The target is an integrase from Enterobacterales.

Target sequence: MKKTPLRSTGQTINLAELIDDMPEEVLITLHNLIVNRLNMLQRQRTRQSMEDFRPGDVVSFRAEDGQTVTGVLIRLNKKTVTVHTESGARWNVAPQLLTRVKRQLGSETRADNTVEKKLH

Starting nanobody, numbered sequentially along the chain: QVQLVESGGGLVQAGGSLRLSCAASGFSNSNYYMYWYRQAPGKEREWVAAIDDSGSSTEYADSVKGRFTISRDNAKNTVYLQMNSLKPEDTAVYYCYVLTEGAYWGQGTQVTVSA

Modelled complex:
């Protein structure tokens, strides 16, 4: 049973009860360890998400108002990516918030060109 | 009706230069970013450069930085790609692209760089 973070011998551990029994020095140490681990996991997620994207990808994300925003990913920064949106804005977005719409597959490009030319 | 028409491609020796143009028409204004992409045979299309609506902000793929310059003339609704110090690996069909109220590609212009 690996769902418990306290690494017991398979028993479920009540974290609130465990914390209630800890001396203050132990609580301070635990807090620092937890913060460091969460920061490490966040950096790992950012790095892994960044590997999924390349400049030129068409991506989407949810804005704060809940609208889906689509744009072209232009640059991979240290913690964010720069996206040029359909509305002409420029945003730095965390890569964890992105979905890749397409990576410019050649077959899709030819079909799009043929249809648009006929309609123009 | 929206059109993007690329021109300026051709055959050039390595170390040479070419200037590509992309004439845009049918858009209601110039308030859109313009992009250059390229596609070599058998490869995925890759982004090359981008320019904002005013021409003041530009971005480049690492493989072309320092060699290629994107610019635009909004009075002519035209975007340019000045390609210097060309290498055989720059051989590709070059496309201009606009993503605004839809996705618009030009027909492409062939650039061939011989050794």
């Amino acid at each position: 049973m690996k769902k418990t973070p306290l690494r017991s011998t398979g028993q479920t551990i009540n974290l609130a009860e465990l914390i209630d029994d800890m001396p203050e020095e132990v609580l301070i140490t635990l807090h620092n360890l937890i913060v460091n681990r969460l920061n490490m996991l966040q950096r790992q997620r950012t790095r892994q998400s960044m590997e999924d994207f390349r400049p030129g990808d068409v991506v989407s994300f949810r804005a704060e108002d809940g609208q889906t925003v689509t744009g072209v990913l232009i640059r991979l920064n240290k913690k964010t990516v720069t996206v040029h949106t359909e509305s002409g804005a420029r945003w730095n977005v965390a890569p964890q918030l992105l979905t890749r719409v397409k990576r410019q597959l050649g077959s899709e490009t030819r079909a799009d060109n043929t249809v648009e030319k006929k309609l123009h | 009706q929206v059109q993007l028409v690329e021109s300026g491609g051709g055959l050039v020796q390595a170390g040479g230069s070419l200037r590509l143009s992309c004439a845009a028409s049918g858009f209601s204004n110039s308030n859109y970013y313009m992009y250059w992409y390229r596609q070599a045979p058998g490869k995925e299309r890759e982004w090359v450069a981008a320019i904002d609506d005013s021409g003041s902000s530009t971005e480049y793929a690492d493989s072309v930085k320092g060699r290629f310059t994107i610019s635009r003339d909004n009075a002519k609704n035209t975007v340019y790609l000045q390609m210097n110090s060309l290498k055989p690996e720059d051989t590709a069909v070059y496309y201009c692209y606009v993503l605004t109220e839809g996705a618009y590609w030009g027909q492409g212009t062939q650039v061939t760089v011989s050794a």

All structures and binding outcomes here are computer predictions, not measurements.

## Candidate 1

Q: Binder Tyr33 rests on target His84 and Gly88, hydrogen-bonding to the latter's backbone. Glu59 meets target Ile74 and forms a salt bridge with Arg75, while Tyr97 grazes target Val58 and Val72. Does Tyr33Thr/Glu59Gln/Tyr97Ile enhance predicted binding?

A: No, it reduces it, and the starting design remains the baseline. No reliable pose emerges; losing two rings and a charge together may cost too much.

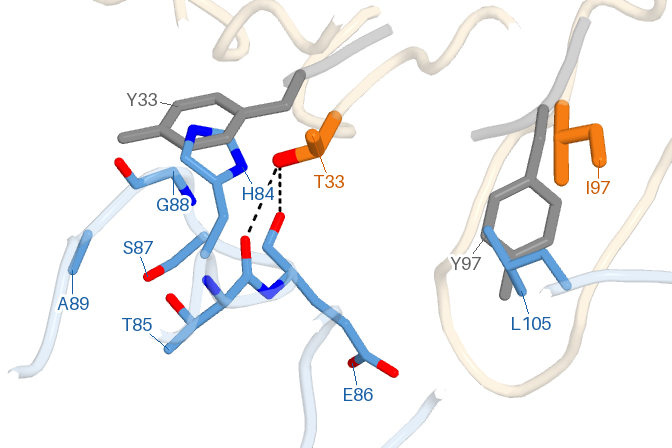
Tyr33Thr/Tyr97Ile near target His84 and Gly88, with old side chains gray, new ones orange and target residues blue. Throughout, dashed lines are the polar contacts of just the one model drawn; the text goes by what most predictions agree on, which may be fewer bonds.

## Candidate 2

Q: Binder Ala50 brushes target Ile74 and His84, and Glu59 pairs with target Arg75. Before I order Ala50Leu/Glu59Gln, does it hurt predicted binding?

A: Yes, modelled binding suffers. The placement is uncertain, but leucine may crowd a spot that suits a small side chain.

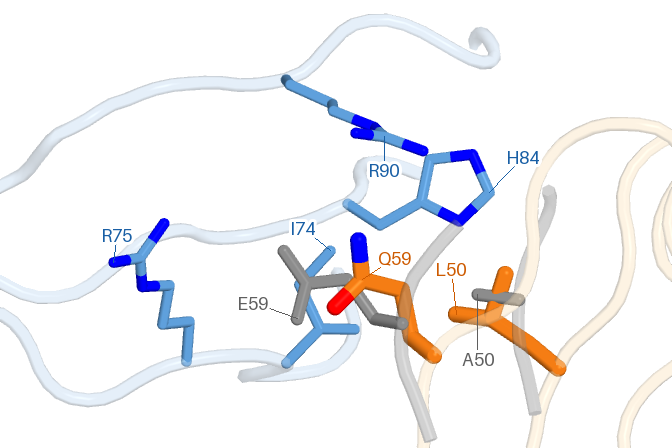
Ala50Leu/Glu59Gln near target Ile74, Arg75 and His84.

## Candidate 3

Q: Binder Tyr35 lies against target Val72 and Ile74, and Leu99 against target Gly71, Val72 and Glu86. Is Tyr35Met/Leu99Asn a predicted improvement or regression?

A: A regression, with no dependable pose. Polar asparagine may cover this largely nonpolar strand poorly, though losing the ring could also matter.

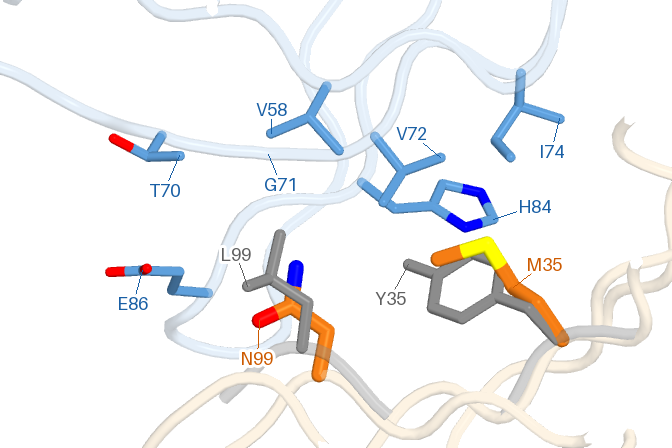
Tyr35Met/Leu99Asn overlaid on the baseline pose, near target Val72 and Ile74.

## Candidate 4

Q: Binder Asp53 has no steady contact, Ser57 hydrogen-bonds to target Arg90, and Glu59 meets target Ile74 and Arg75. True or false: Asp53Pro/Ser57Thr/Glu59Asn is predicted to outperform the baseline.

A: True, and it becomes the baseline. Pro53 grazes target Gly88, Thr57 loses the Arg90 bond, and Asn59 keeps only Ile74. Binder Asn31 gains a hydrogen bond to the target's Ser87 backbone, while Tyr33 loses its hydrogen bond and Glu44 its salt bridge to target Arg54. These contacts hardly explain the gain; perhaps proline stiffens CDR2.

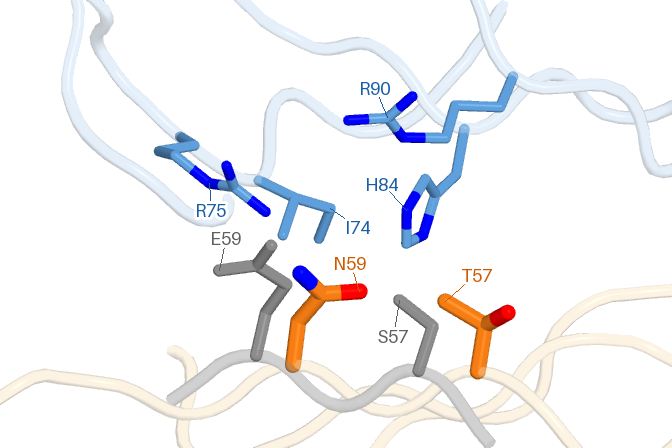
Ser57Thr/Glu59Asn near target Ile74, Arg75 and Arg90.

## Candidate 5

Q: Binder Asn31 bonds to target Ser87, Pro53 skims target Gly88, and Asn59 leans on target Ile74. Is the target expected to be bound less tightly after Asn31Asp/Pro53Ile/Asn59Ser?

A: Yes, much less tightly, and no trustworthy pose is found. Aspartate cannot donate a side-chain hydrogen bond and may be repelled by target Glu86, but all three mutations are suspects.

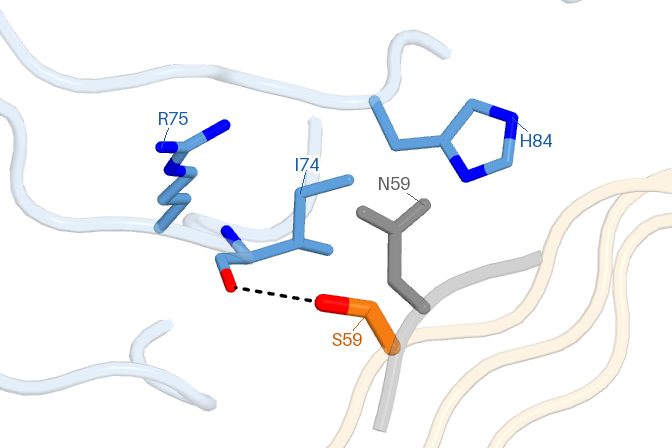
Asn59Ser near target Ile74, Arg75 and His84.

## Candidate 6

Q: Binder Tyr33 now covers target His84, Gly88 and Ala89, and Leu99 covers target Thr70, Gly71 and Glu86. Does Tyr33Met/Leu99Phe enhance modelled binding?

A: No, it reduces it. The pose is unresolved, though a rigid phenyl ring may fit poorly where leucine sits.

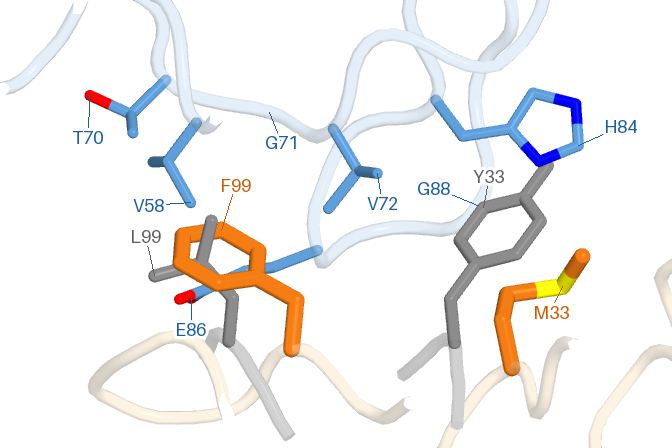
Tyr33Met/Leu99Phe near target Gly71, His84 and Glu86.

## Candidate 7

Q: Binder Asn31 bonds to target Ser87, Asn59 touches target Ile74, and Tyr97 grazes target Val58 and Val72. Before I order Asn31His/Asn59Ser/Tyr97Asn, does it hurt predicted binding?

A: Yes, it suffers badly in the model, with no settled pose. Smaller polar side chains at 59 and 97 may leave the target's nonpolar residues uncovered.

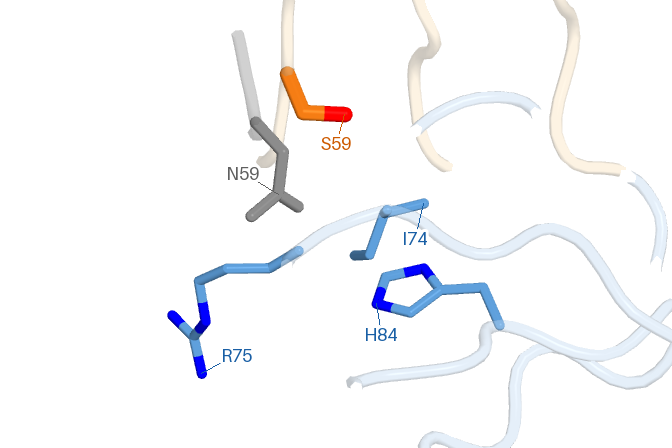
Asn59Ser beside target Ile74 and Arg75.

## Candidate 8

Q: Binder Asn31 reaches the target's Ser87 backbone, and Thr100 just touches target Glu86. Is Asn31Ser/Thr100Val a predicted improvement or regression?

A: A regression. Its placement is unclear, but serine may be too short to make asparagine's hydrogen bond.

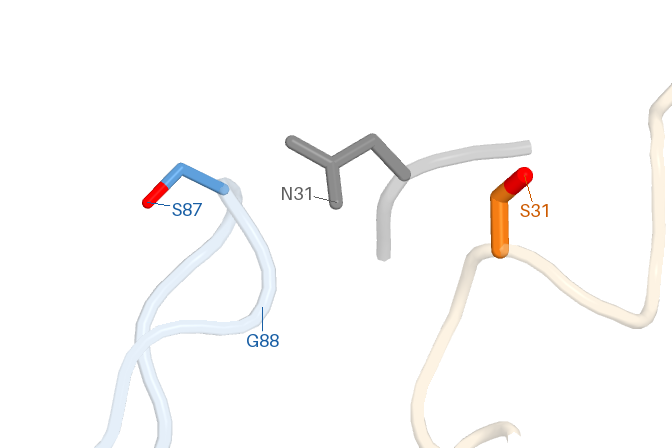
Asn31Ser near target Ser87 and Gly88.

## Candidate 9

Q: Binder Tyr35 contacts target Val72 and Ile74, Tyr97 brushes target Val58 and Val72, and Leu99 meets target Thr70, Gly71 and Glu86. True or false: Tyr35Phe/Tyr97Val/Leu99Phe is predicted to outperform the baseline.

A: False, it falls far short and yields no credible pose. All three replacements are nonpolar, suggesting that this patch needs shape, or perhaps the tyrosine hydroxyls, as well as hydrophobicity.

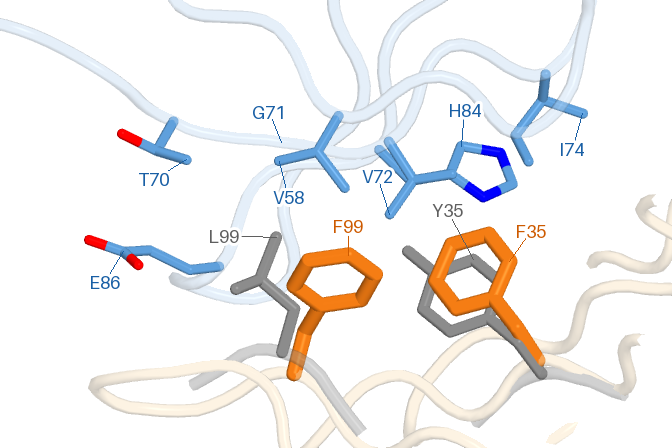
Tyr35Phe/Leu99Phe overlaid on the baseline pose, near target Gly71, Val72 and Ile74.

## Candidate 10

Q: Binder Ser30 makes no lasting contact, and Tyr33 lies on target His84, Gly88 and Ala89. Is the target expected to be bound less tightly after Ser30Asn/Tyr33Trp?

A: Yes, less tightly. Asn30 stays unengaged, while Trp33 keeps His84 and Gly88, loses Ala89 and hydrogen-bonds to the Gly88 backbone. These contacts do not clearly explain the decline.

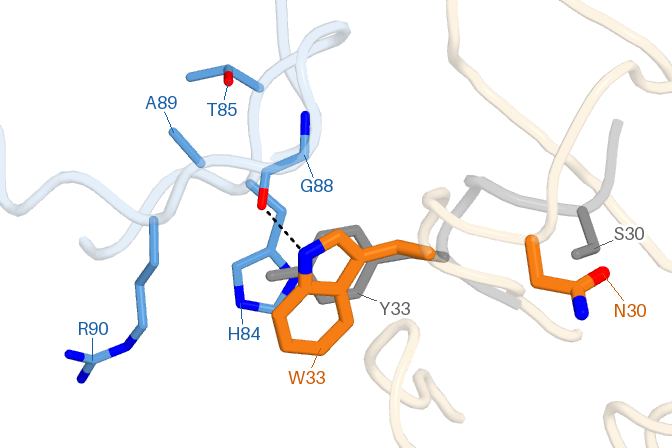
Ser30Asn/Tyr33Trp near target His84, Gly88 and Ala89.

## Candidate 11

Q: Binder Thr57 has no steady partner, and Asn59 rests on target Ile74. Does Thr57Tyr/Asn59Glu enhance predicted binding?

A: Yes, and both mutations enter the baseline. Tyr57 lies against target Arg90, and the restored Glu59 keeps Ile74 and regains target Arg75. The pose shifts, and binder Glu44 pairs with target Arg54 again. A ring and an acid plausibly both suit this arginine-rich surface.

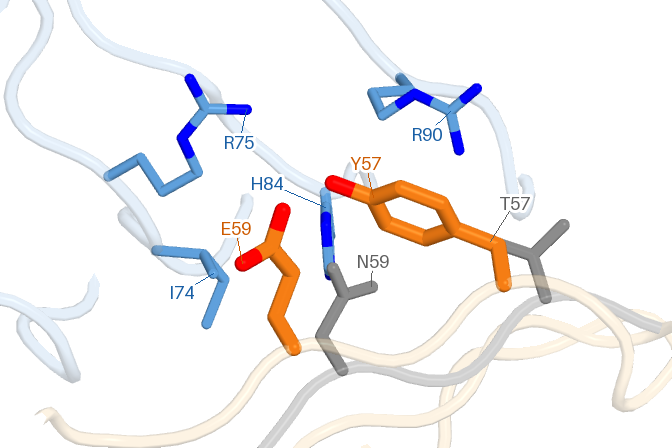
Thr57Tyr/Asn59Glu near target Ile74, Arg75 and Arg90.

## Candidate 12

Q: Binder Tyr57 contacts target Arg90, and Thr100 now hydrogen-bonds to the target's Glu86 backbone. Before I order Tyr57Asp/Thr100Tyr, does it hurt predicted binding?

A: Yes, modelled binding suffers. Asp57 loses steady contact and Tyr100 only grazes Glu86. In the shifted pose, binder Tyr35 and the Glu101 backbone gain hydrogen bonds to target His84 and Glu86 respectively, while Asn31 loses target Ser87. Despite its charge, aspartate may be too short to engage Arg90.

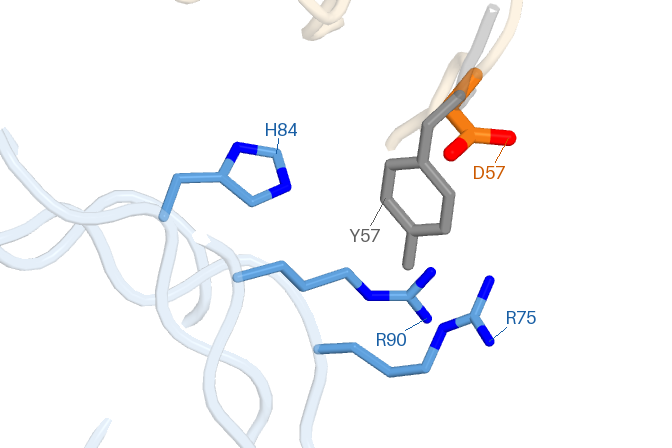
Tyr57Asp near target Arg75, His84 and Arg90.

## Candidate 13

Q: Binder Tyr57 meets target Arg90. Tyr97 skims target Val58, Val72 and Glu108, and Gly102 skims target Glu86, Asn113, Thr114 and Lys117. Is Tyr57Pro/Tyr97Asn/Gly102Asn a predicted improvement or regression?

A: A large regression, without a reliable pose. Two aromatic rings disappear, and proline or the loss of glycine may distort the loops.

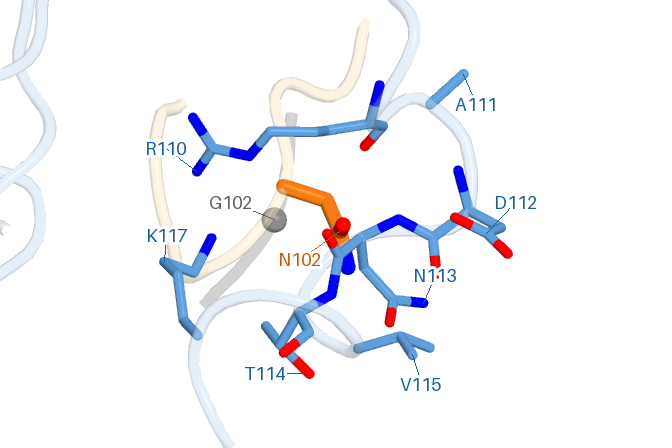
Gly102Asn overlaid on the baseline pose, near target Asn113, Thr114 and Lys117.

## Candidate 14

Q: Binder Tyr97 lightly touches target Val58, Val72 and Glu108. Leu99 covers target Thr70, Gly71, Val72 and Glu86, and Glu101 grazes target Glu86 and Asn113. True or false: Tyr97His/Leu99Gly/Glu101Arg is predicted to outperform the baseline.

A: False, it underperforms by a wide margin. No firm pose emerges; removing leucine's side chain probably leaves a gap, though the other mutations may contribute.

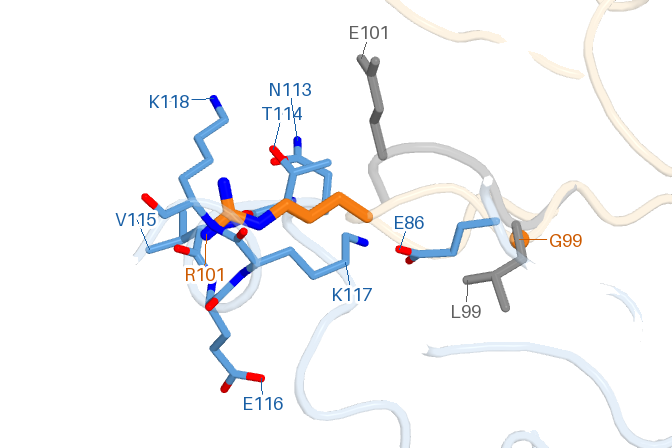
Leu99Gly/Glu101Arg overlaid on the baseline pose, near target Glu86 and Asn113.

## Candidate 15

Q: Binder Ala103 only brushes target Arg110, Ala111 and Asn113. Is the target expected to be bound less tightly after Ala103Glu?

A: No, more tightly, so it joins the baseline. Glu103 forms a salt bridge with target Lys102 and a hydrogen bond with target Gln104. The pose shifts: binder Tyr37 meets target Gln104, Glu44 meets target Leu105, and the Glu101 backbone bonds to target Glu86, while Leu99 leaves target Thr70. This lone mutation earns the credit, probably by bringing an acid within reach of a basic stretch.

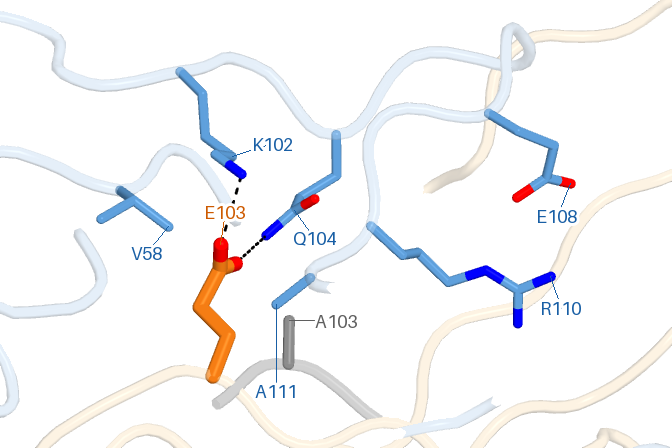
Ala103Glu near target Lys102, Gln104 and Arg110.

## Candidate 16

Q: Binder Tyr33 rests on target His84 and Gly88. Thr100 hydrogen-bonds to the target's Glu86 backbone, and Glu101 bonds to Glu86 through its own backbone. Does Tyr33Met/Thr100Ile/Glu101Gly enhance predicted binding?

A: Yes, and it becomes the baseline. Met33 keeps both contacts and adds a backbone-to-backbone bond with Glu86. Ile100 only grazes Glu86, while Gly101 retains its bond. As the pose shifts, binder Tyr32, Pro53 and Tyr57 gain target Glu86, Ser87 and His84 respectively; Tyr37, Glu44 and Leu99 lose target Gln104, Leu105 and Val72. Removing an acid beside Glu86 may ease repulsion. Met33 also appears in candidate 6, which casts suspicion on Leu99Phe there.

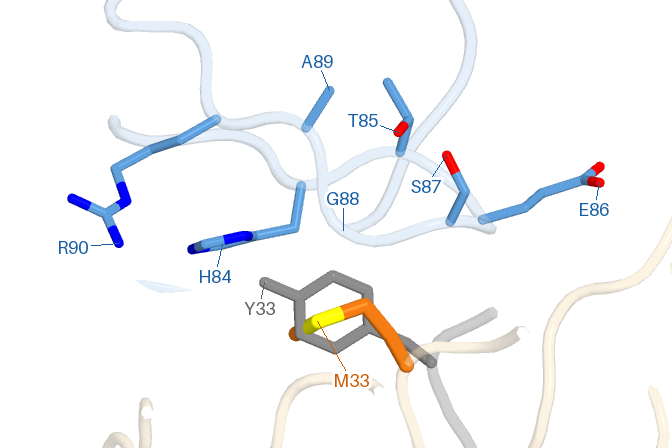
Tyr33Met near target His84, Glu86 and Gly88.

## What the predictions favor

Candidate 16 is the best design, carrying Tyr33Met/Asp53Pro/Ser57Tyr/Thr100Ile/Glu101Gly/Ala103Glu. Its predicted binding is far better than the starting design's, with moderate confidence in the interface.

Final sequence: QVQLVESGGGLVQAGGSLRLSCAASGFSNSNYMMYWYRQAPGKEREWVAAIDPSGSYTEYADSVKGRFTISRDNAKNTVYLQMNSLKPEDTAVYYCYVLIGGEYWGQGTQVTVSA

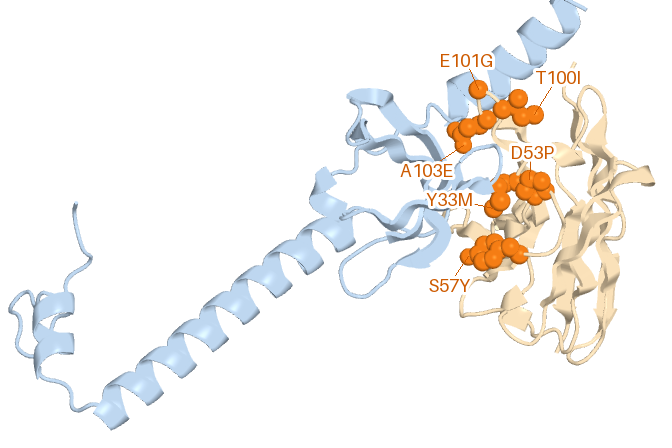
The final complex, with the target pale blue, the binder pale orange and side chains that differ from the start as orange spheres.

The predictions favor nonpolar and aromatic cover at the center: binder Tyr35 on target Val72, Leu99 on Gly71 and Glu86, Trp47 on Pro55, Gly56 and Ile74, and Tyr37 hydrogen-bonded to the Gly56 backbone. Binder Trp105 adds a hydrogen bond to target Glu108.

Around that center, they favor glutamates facing the target's basic residues: binder Glu44 with Arg54, Glu59 with Arg75, and Glu103 with target Arg103 in the final pose, where it also touches Val58. The target's stretch from His84 to Arg90 takes packing from binder Tyr32, Met33, Pro53 and Tyr57, and backbone hydrogen bonds from Met33 and Gly101.

They disfavor replacing binder Asn31, Tyr35, Tyr97 or Leu99, enlarging Ala50, and exchanging Tyr57 for aspartate or proline. Each of these is tested only alongside other mutations, so the warnings remain tentative.